The target is the TGS domain of the ribosome-binding ATPase YchF from Buchnera aphidicola subsp. Schizaphis graminum.

Target sequence (residues named without a prefix): NLITFFTAGIKEVRAWAIPNGSTSLQAADKIHSDFRRGFIRAQIINYLDFIKYKSETKVKEAGKYRSEGKFYQIQDGDIINFLF

Starting antibody Fv (heavy chain H: and light chain L:, each numbered sequentially): VH: QVQLVESGGGVVRPGRSLRLSCAASGFTFSDYHMNWVRQAPGKGLEWVAYIEVDGDTKYYRDSVKGRFTISRDDSKNTLYLQMNSLRTEDTAVYYCARAPARSINDPETYVGFNVWGLGTTVTVSS VL: DIVMTQSPLSLSVTPGEPASISCRSSQSLLDSNGLSYLDWYLQKPGHSPQLLIYLASNRYSGVPDRFSGSGSGTEYTLKISRVEAEDVGVYYCMQDLKDPVTFGQGTKLEIK

The two are predicted to dock like this:
Amino acid sequence: NLITFFTAGIKEVRAWAIPNGSTSLQAADKIHSDFRRGFIRAQIINYLDFIKYKSETKVKEAGKYRSEGKFYQIQDGDIINFLF
Amino acid sequence: QVQLVESGGGVVRPGRSLRLSCAASGFTFSDYHMNWVRQAPGKGLEWVAYIEVDGDTKYYRDSVKGRFTISRDDSKNTLYLQMNSLRTEDTAVYYCARAPARSINDPETYVGFNVWGLGTTVTVSS
Amino acid sequence: DIVMTQSPLSLSVTPGEPASISCRSSQSLLDSNGLSYLDWYLQKPGHSPQLLIYLASNRYSGVPDRFSGSGSGTEYTLKISRVEAEDVGVYYCMQDLKDPVTFGQGTKLEIK
């Protein structure tokens, strides 16, 4: 009953497993124990949309680049940039 | 061009109030945490207060808690500092400073204060 | 609060000579990922502060390459390889790991 989300840094992409139904805040807490500042938002592209549109720019143009708050429920395959 | 300009400083007696403003231009104000930092005459820099991008999460140095209130109005690109019950030790130049929201994907967002305002002078004296 | 201690507090340098400023923190500034939350700022006479170095060793955009930062944990150093007249001012280290944000006392750099 786990889902997978991804974080994509300049150096590496990393996969994370969390329980289905987890929020953006819970996902951020899993990866950010050493951040001083609190969660602001999650910028999200689902992996399937990224494959379909081939670039971040095209994903944005299709309205599939999302900015979500702390209560958003993470979907399997979400590629997330957390802002703090 | 990226710019922060403070205003509202002046000379006041102890116990009085002042409201400082910091007008931002040249960048997306709502993407930045905002800070007030002060510098007493001939002294070093001292952080005063910080407000997150959400406008609700606020932090203060202990010596100003209960007397100062930081706020922001993103529709006006303006940061504020309401200073009540002023004391002589609050005498300083007050700077506003922006800090980017940190992005896991971008190490350059891990700076503290990448743009500072010009400063406004507050003098609290009898 | 994390106390930041700079040395020297004043420095007089012949143009073209190197300069070195130390900053010590009362607690480690490392996070669990090995990042040191230490910035260096310069305040030129009559001006507001400007960022020079972030995360202990990264030069901010537009900062000349004669400035370099190093250190980790509790001890940090700012070096200027060849001091120029425009480098005059007060240098501050700052920690951004824990609230409240705290600065060192400042190091005044002057030209001989």

All structures here are computed, and every verdict on binding comes from evaluating their interfaces rather than from measurement.

## Design 1

What does L:L30V do in CDR-L1?

Prediction: The design finishes level with the start, which stays the best design so far. Neither leucine nor the smaller valine keeps steady contact with the target.

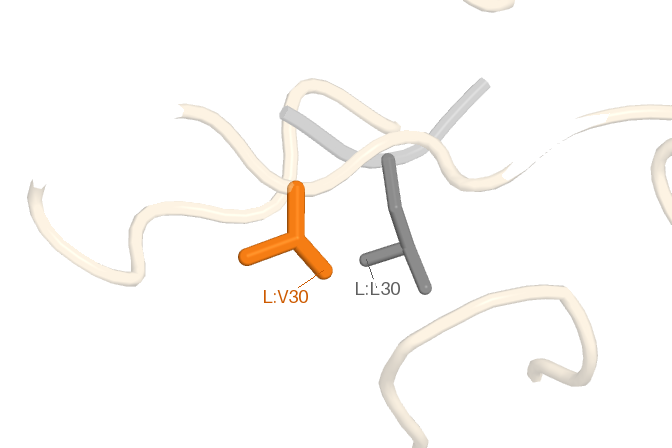
L:L30V, with the old side chain gray and the new one orange; target residues, blue in close-ups, are too distant to appear. The close-ups each come from a single predicted structure, whose polar contacts are dashed; the discussion ignores those that don't recur across predictions.

## Design 2

How do H:Y50K in CDR-H2 and L:S32K in CDR-L1 fare together?

Prediction: They come out far behind and are dropped. Originally H:Tyr50 rests against target Arg37 and L:Ser32 hydrogen-bonds to Asp34; afterwards the antibody cannot be placed reliably. Added positive charge may suit this arginine-bearing surface poorly, but neither lysine can be singled out.

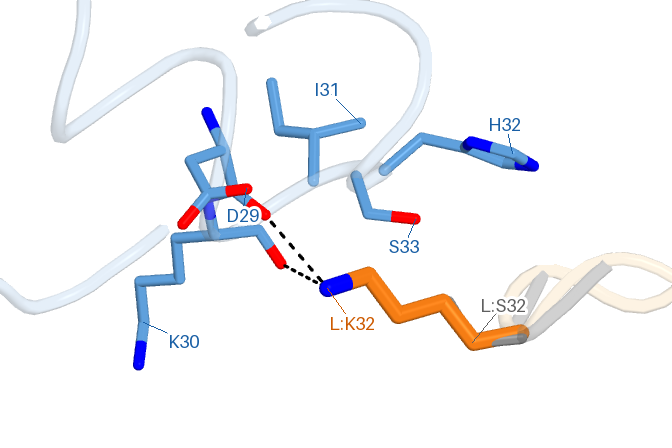
L:S32K near target Asp29 through Ser33, with the old binder overlaid on the new pose.

## Design 3

What follows from H:V111D in CDR-H3?

Prediction: The design falls behind, so valine stays. H:Val111 only grazes Arg37, and the aspartate version has no dependable pose. That slight contact does not explain the loss.

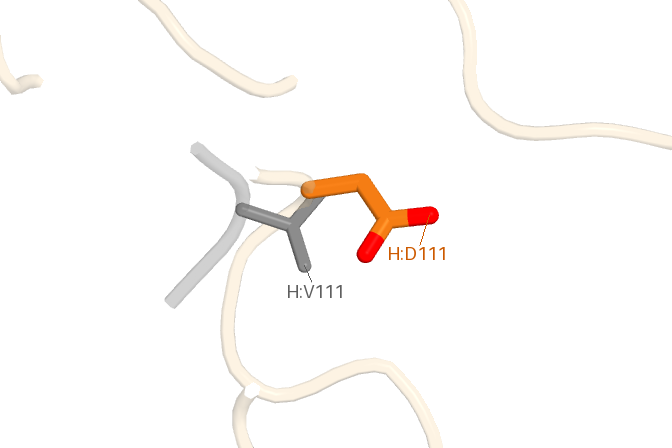
H:V111D, with the old binder overlaid on the new pose and no target residue within range.

## Design 4

Where does H:S103L in CDR-H3 leave the design?

Prediction: It ends up behind, and serine is retained. H:Ser103 hydrogen-bonds to Asn81, whereas with leucine the pose is uncertain. Trading a small hydroxyl-bearing side chain for hydrophobic bulk probably forfeits that bond.

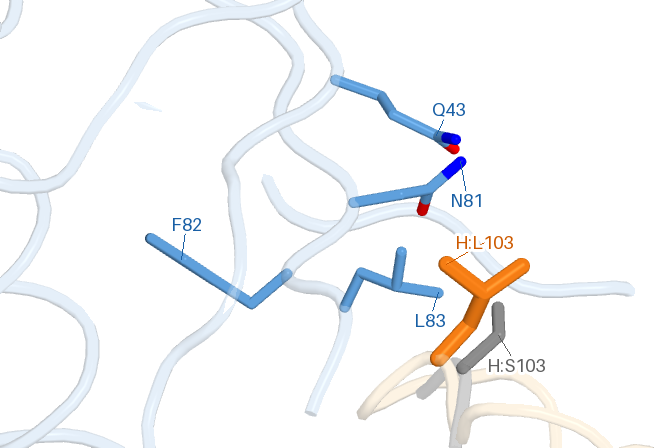
H:S103L beside target Gln43, Asn81, Phe82 and Leu83.

## Design 5

What happens when H:H33D in CDR-H1 accompanies H:P100Q in CDR-H3?

Prediction: The pair lands far behind and is discarded. H:His33 lies against Arg37 and Ile40 and hydrogen-bonds to the Phe84 backbone, while the H:Pro100 backbone bonds to Arg37. No convincing pose remains. Losing the histidine ring may matter, though this design cannot separate the changes.

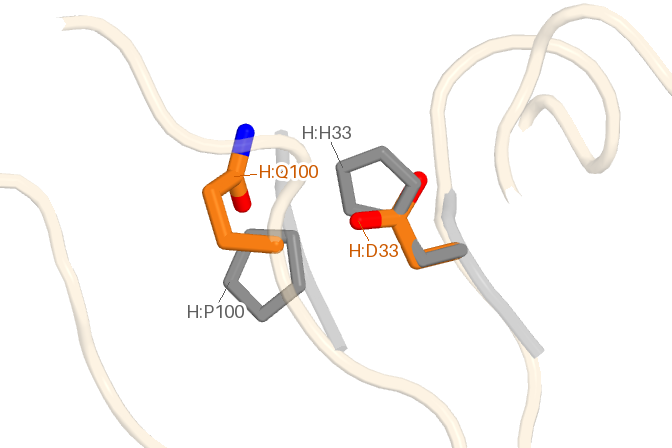
H:H33D and H:P100Q, with the old binder overlaid on the new pose and no target residue nearby.

## Design 6

How does L:D31V in CDR-L1 compare?

Prediction: It trails far behind, so aspartate remains. L:Asp31 touches target Asp34 despite their shared negative charge. Valine would remove that repulsion, yet it yields no reliable pose. The contacts leave this unexplained.

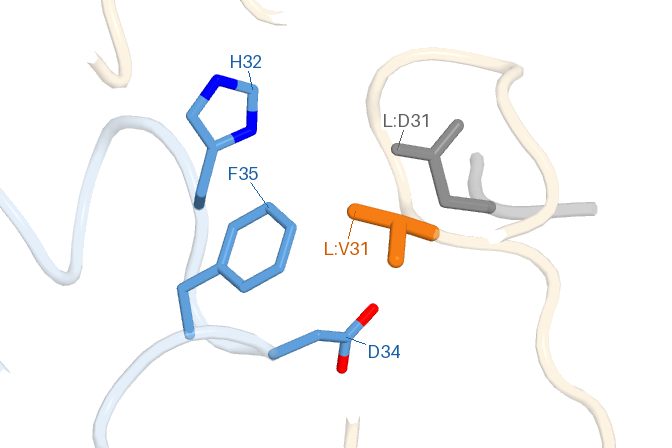
L:D31V beside target His32, Asp34 and Phe35.

## Design 7

What comes of H:R102L in CDR-H3 with L:D99Y in CDR-L3?

Prediction: The result is about even, and neither change is kept. H:Leu102 trades the arginine's Arg37 contact and nearby like charges for packing against Phe35 and Phe84, preserving the backbone bond to Phe84. L:Tyr99 exchanges a salt bridge with Arg36 for packing and a hydrogen bond with Arg37. The pose shifts, and gains may offset losses.

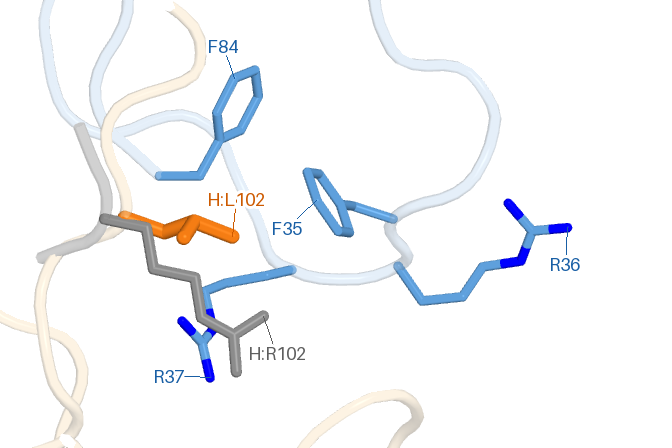
H:R102L among target Phe35, Arg36, Arg37 and Phe84.

## Design 8

What is the effect of H:P100R in CDR-H3?

Prediction: The design roughly ties, leaving proline in place. H:Arg100 loses the backbone hydrogen bond to Arg37 and merely brushes it. New contacts elsewhere, including a salt bridge from H:Asp54 to Lys70, may compensate.

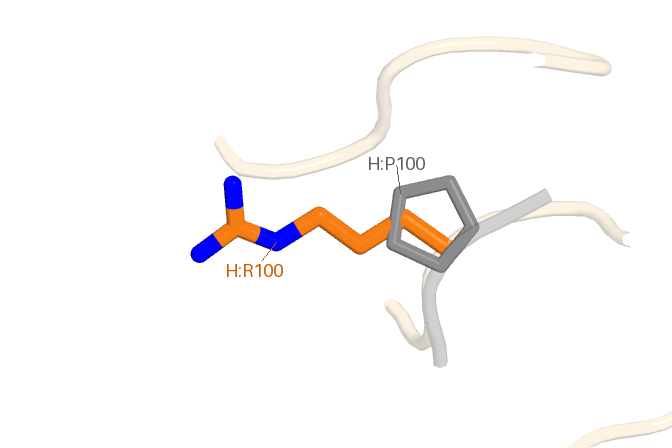
H:P100R, with no target residue close enough to show.

## Design 9

How does H:A101I in CDR-H3 fare alongside L:L30V in CDR-L1?

Prediction: The pair comes out ahead and becomes the best design so far. H:Ala101 scarcely reaches Ile40 and Phe84, whereas isoleucine nestles against Ile40 and Leu83. L:Val30 still has no steady contact and made no difference alone, so the gain probably comes from the larger side chain covering this hydrophobic patch.

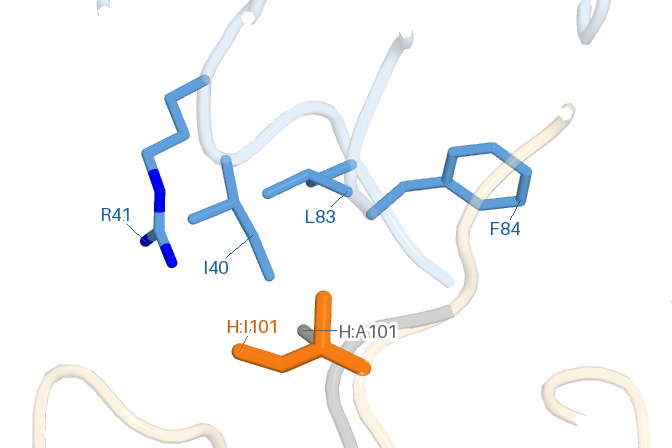
H:A101I beside target Ile40, Arg41, Leu83 and Phe84.

## Design 10

What does H:Y110R do in CDR-H3?

Prediction: It slips behind the best design so far and is dropped. H:Tyr110 leans on Phe35 and Phe84, while arginine finds no lasting contact. Lost aromatic packing, extra positive charge near the target's arginines, or both could be responsible.

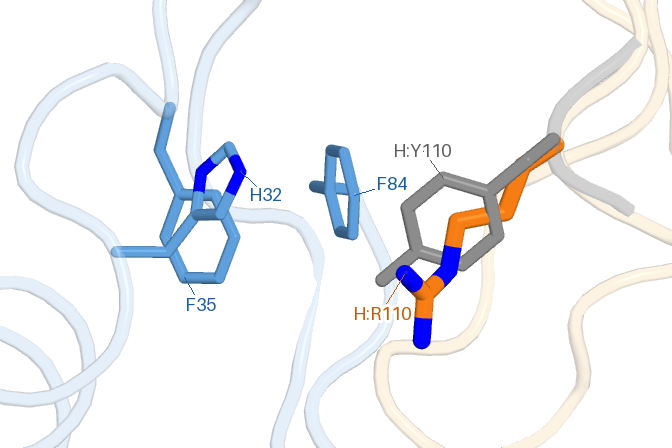
H:Y110R near target His32, Phe35 and Phe84.

## Design 11

What about H:Y110I in CDR-H3 with L:N33D in CDR-L1?

Prediction: This design holds level and is not adopted. H:Ile110 also loses the phenylalanine contacts. L:Asn33 hydrogen-bonds to the Ile31 backbone, whereas aspartate just skims Phe35. Lost packing alone therefore seems insufficient to explain Design 10, although the second change clouds the comparison.

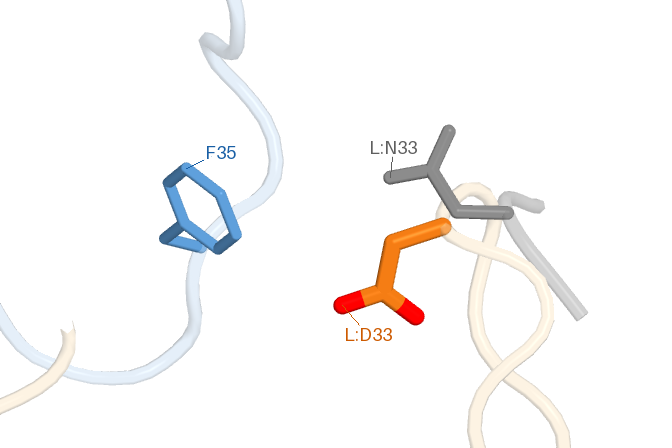
L:N33D near target Phe35, with the old binder overlaid on the new pose.

## Design 12

Where does L:D99N in CDR-L3 place the design?

Prediction: It edges slightly ahead and is carried forward. The neutral amide still lies against Arg36, with a hydrogen bond replacing the salt bridge, so a charge appears unnecessary here. H:Glu52 also gains a hydrogen bond to the Gly38 backbone, which may contribute.

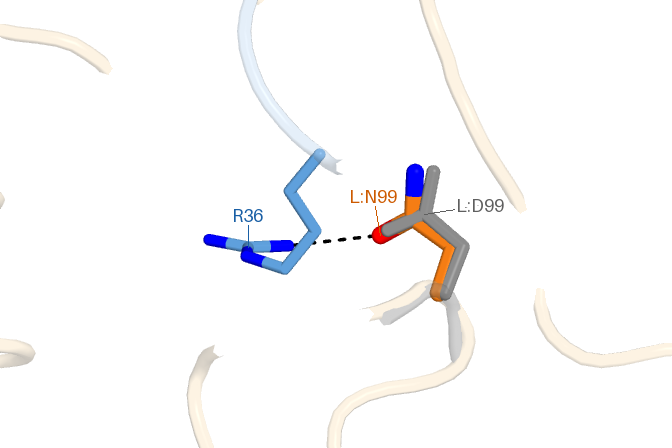
L:D99N beside target Arg36.

## Design 13

What follows from H:E52Q in CDR-H2?

Prediction: Glutamine comes out slightly ahead and joins the best design so far. Both residues hydrogen-bond to the Gly38 backbone, a role that needs no charge. Elsewhere H:Tyr50 regains contact with Arg37 while some other contacts disappear, so the source of the small gain is unclear.

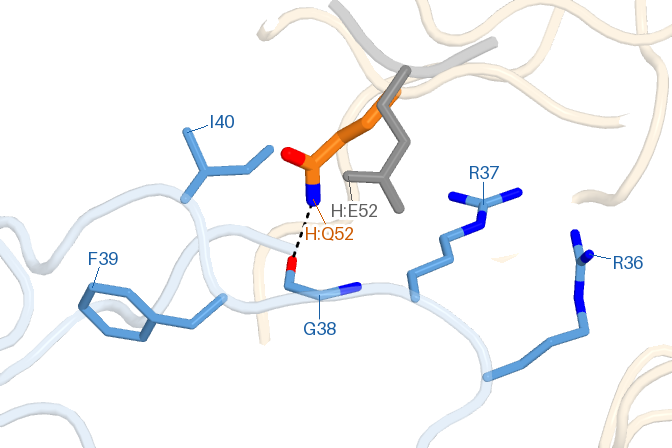
H:E52Q beside target Arg36 through Ile40.

## Design 14

How do H:H33M in CDR-H1 and H:Y50Q in CDR-H2 compare?

Prediction: They fall far behind, and both are discarded. H:His33 contacts Arg37, Ile40 and Phe84 and bonds to the Phe84 backbone; methionine only grazes Phe84. H:Gln50 loses the tyrosine's contact with Arg37. The pose moves, and H:Pro100 and H:Arg102 also let go of Arg37. The rings may help seat that arginine, but their separate roles are unresolved.

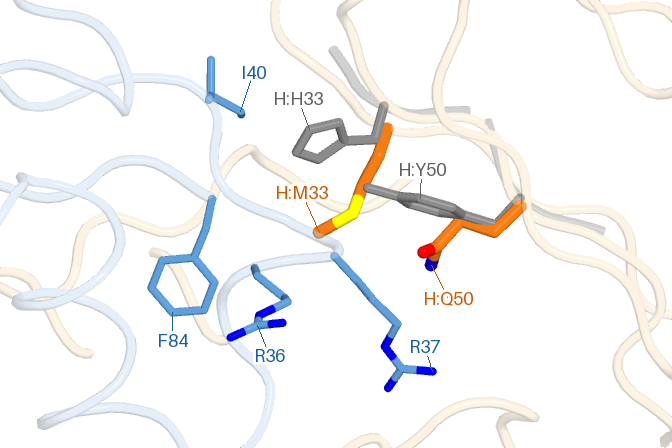
H:H33M and H:Y50Q near target Arg36, Arg37, Ile40 and Phe84.

## Design 15

What is the effect of L:S32H in CDR-L1?

Prediction: The standing is essentially unchanged, so serine stays. Histidine preserves the hydrogen bond to the Ile31 backbone, adds one to Ser33, and rests along Ile31, His32 and Ser33. These extra contacts bring no evident advantage.

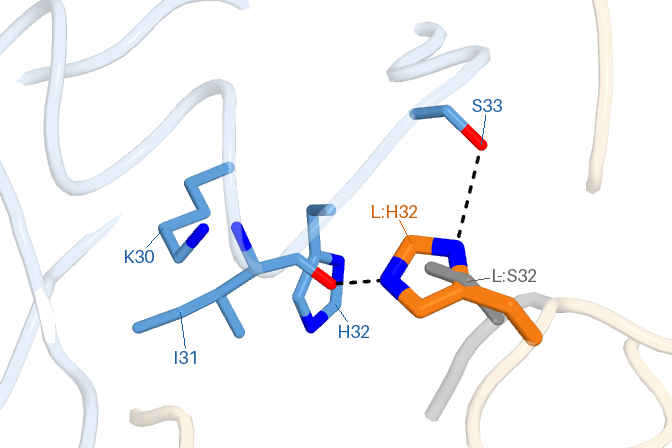
L:S32H beside target Lys30 through Ser33.

## Design 16

How does L:L97F in CDR-L3 fare?

Prediction: It draws level and is not kept. Leucine lightly touches Asp34 and Arg36, while phenylalanine settles against Asp34. A nonpolar ring probably gains little from an acidic neighbour.

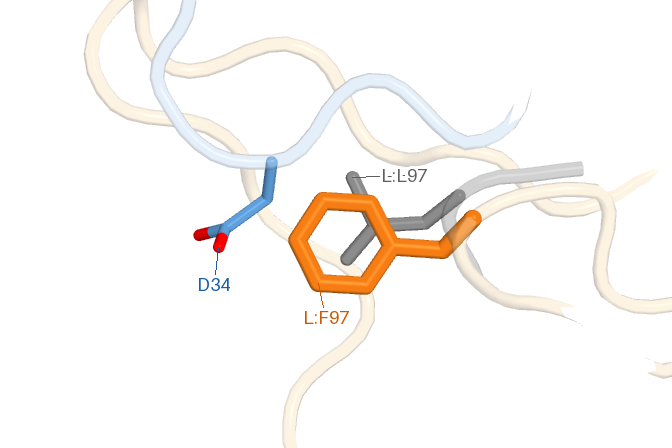
L:L97F beside target Asp34.

## The overall best design

Design 13 combines H:E52Q, H:A101I, L:L30V and L:D99N. It comes out far ahead of the start in the prediction, with moderate confidence in its modelled interface.

Its sequence: VH: QVQLVESGGGVVRPGRSLRLSCAASGFTFSDYHMNWVRQAPGKGLEWVAYIQVDGDTKYYRDSVKGRFTISRDDSKNTLYLQMNSLRTEDTAVYYCARAPIRSINDPETYVGFNVWGLGTTVTVSS VL: DIVMTQSPLSLSVTPGEPASISCRSSQSLVDSNGLSYLDWYLQKPGHSPQLLIYLASNRYSGVPDRFSGSGSGTEYTLKISRVEAEDVGVYYCMQDLKNPVTFGQGTKLEIK

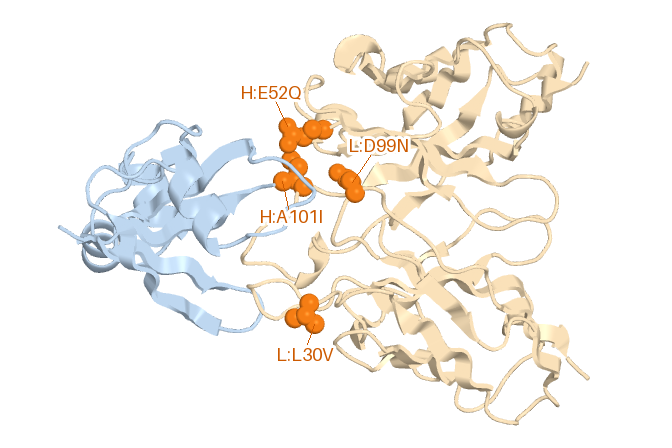
The final complex, with the target pale blue, the binder pale orange and side chains that differ from the start as orange spheres.

## What this target wants

The predictions favor a CDR-H3 laid along the target's C-terminal residues, with backbone bonds from H:Arg102 to Phe84 and H:Ile104 to Phe82. They favor hydrophobic bulk at H:101 against Ile40 and Leu83, and small, polar serine at H:103 facing Asn81, which H:Asn105 also hydrogen-bonds to.

Around the target's Arg36–Gly38 loop, the preferred design retains the rings of H:His33 and H:Tyr50 and the salt bridges from L:Asp96 to both arginines. Neutral amides are slightly favored over acids at L:99 and H:52.

The predictions argue against valine at L:31, leucine at H:103, arginine at H:110 and aspartate at H:111. Every design replacing H:His33 or H:Tyr50 falls far behind, though each contains two changes. Adding contact with larger side chains at L:32 or L:97 offers no clear gain in predicted binding.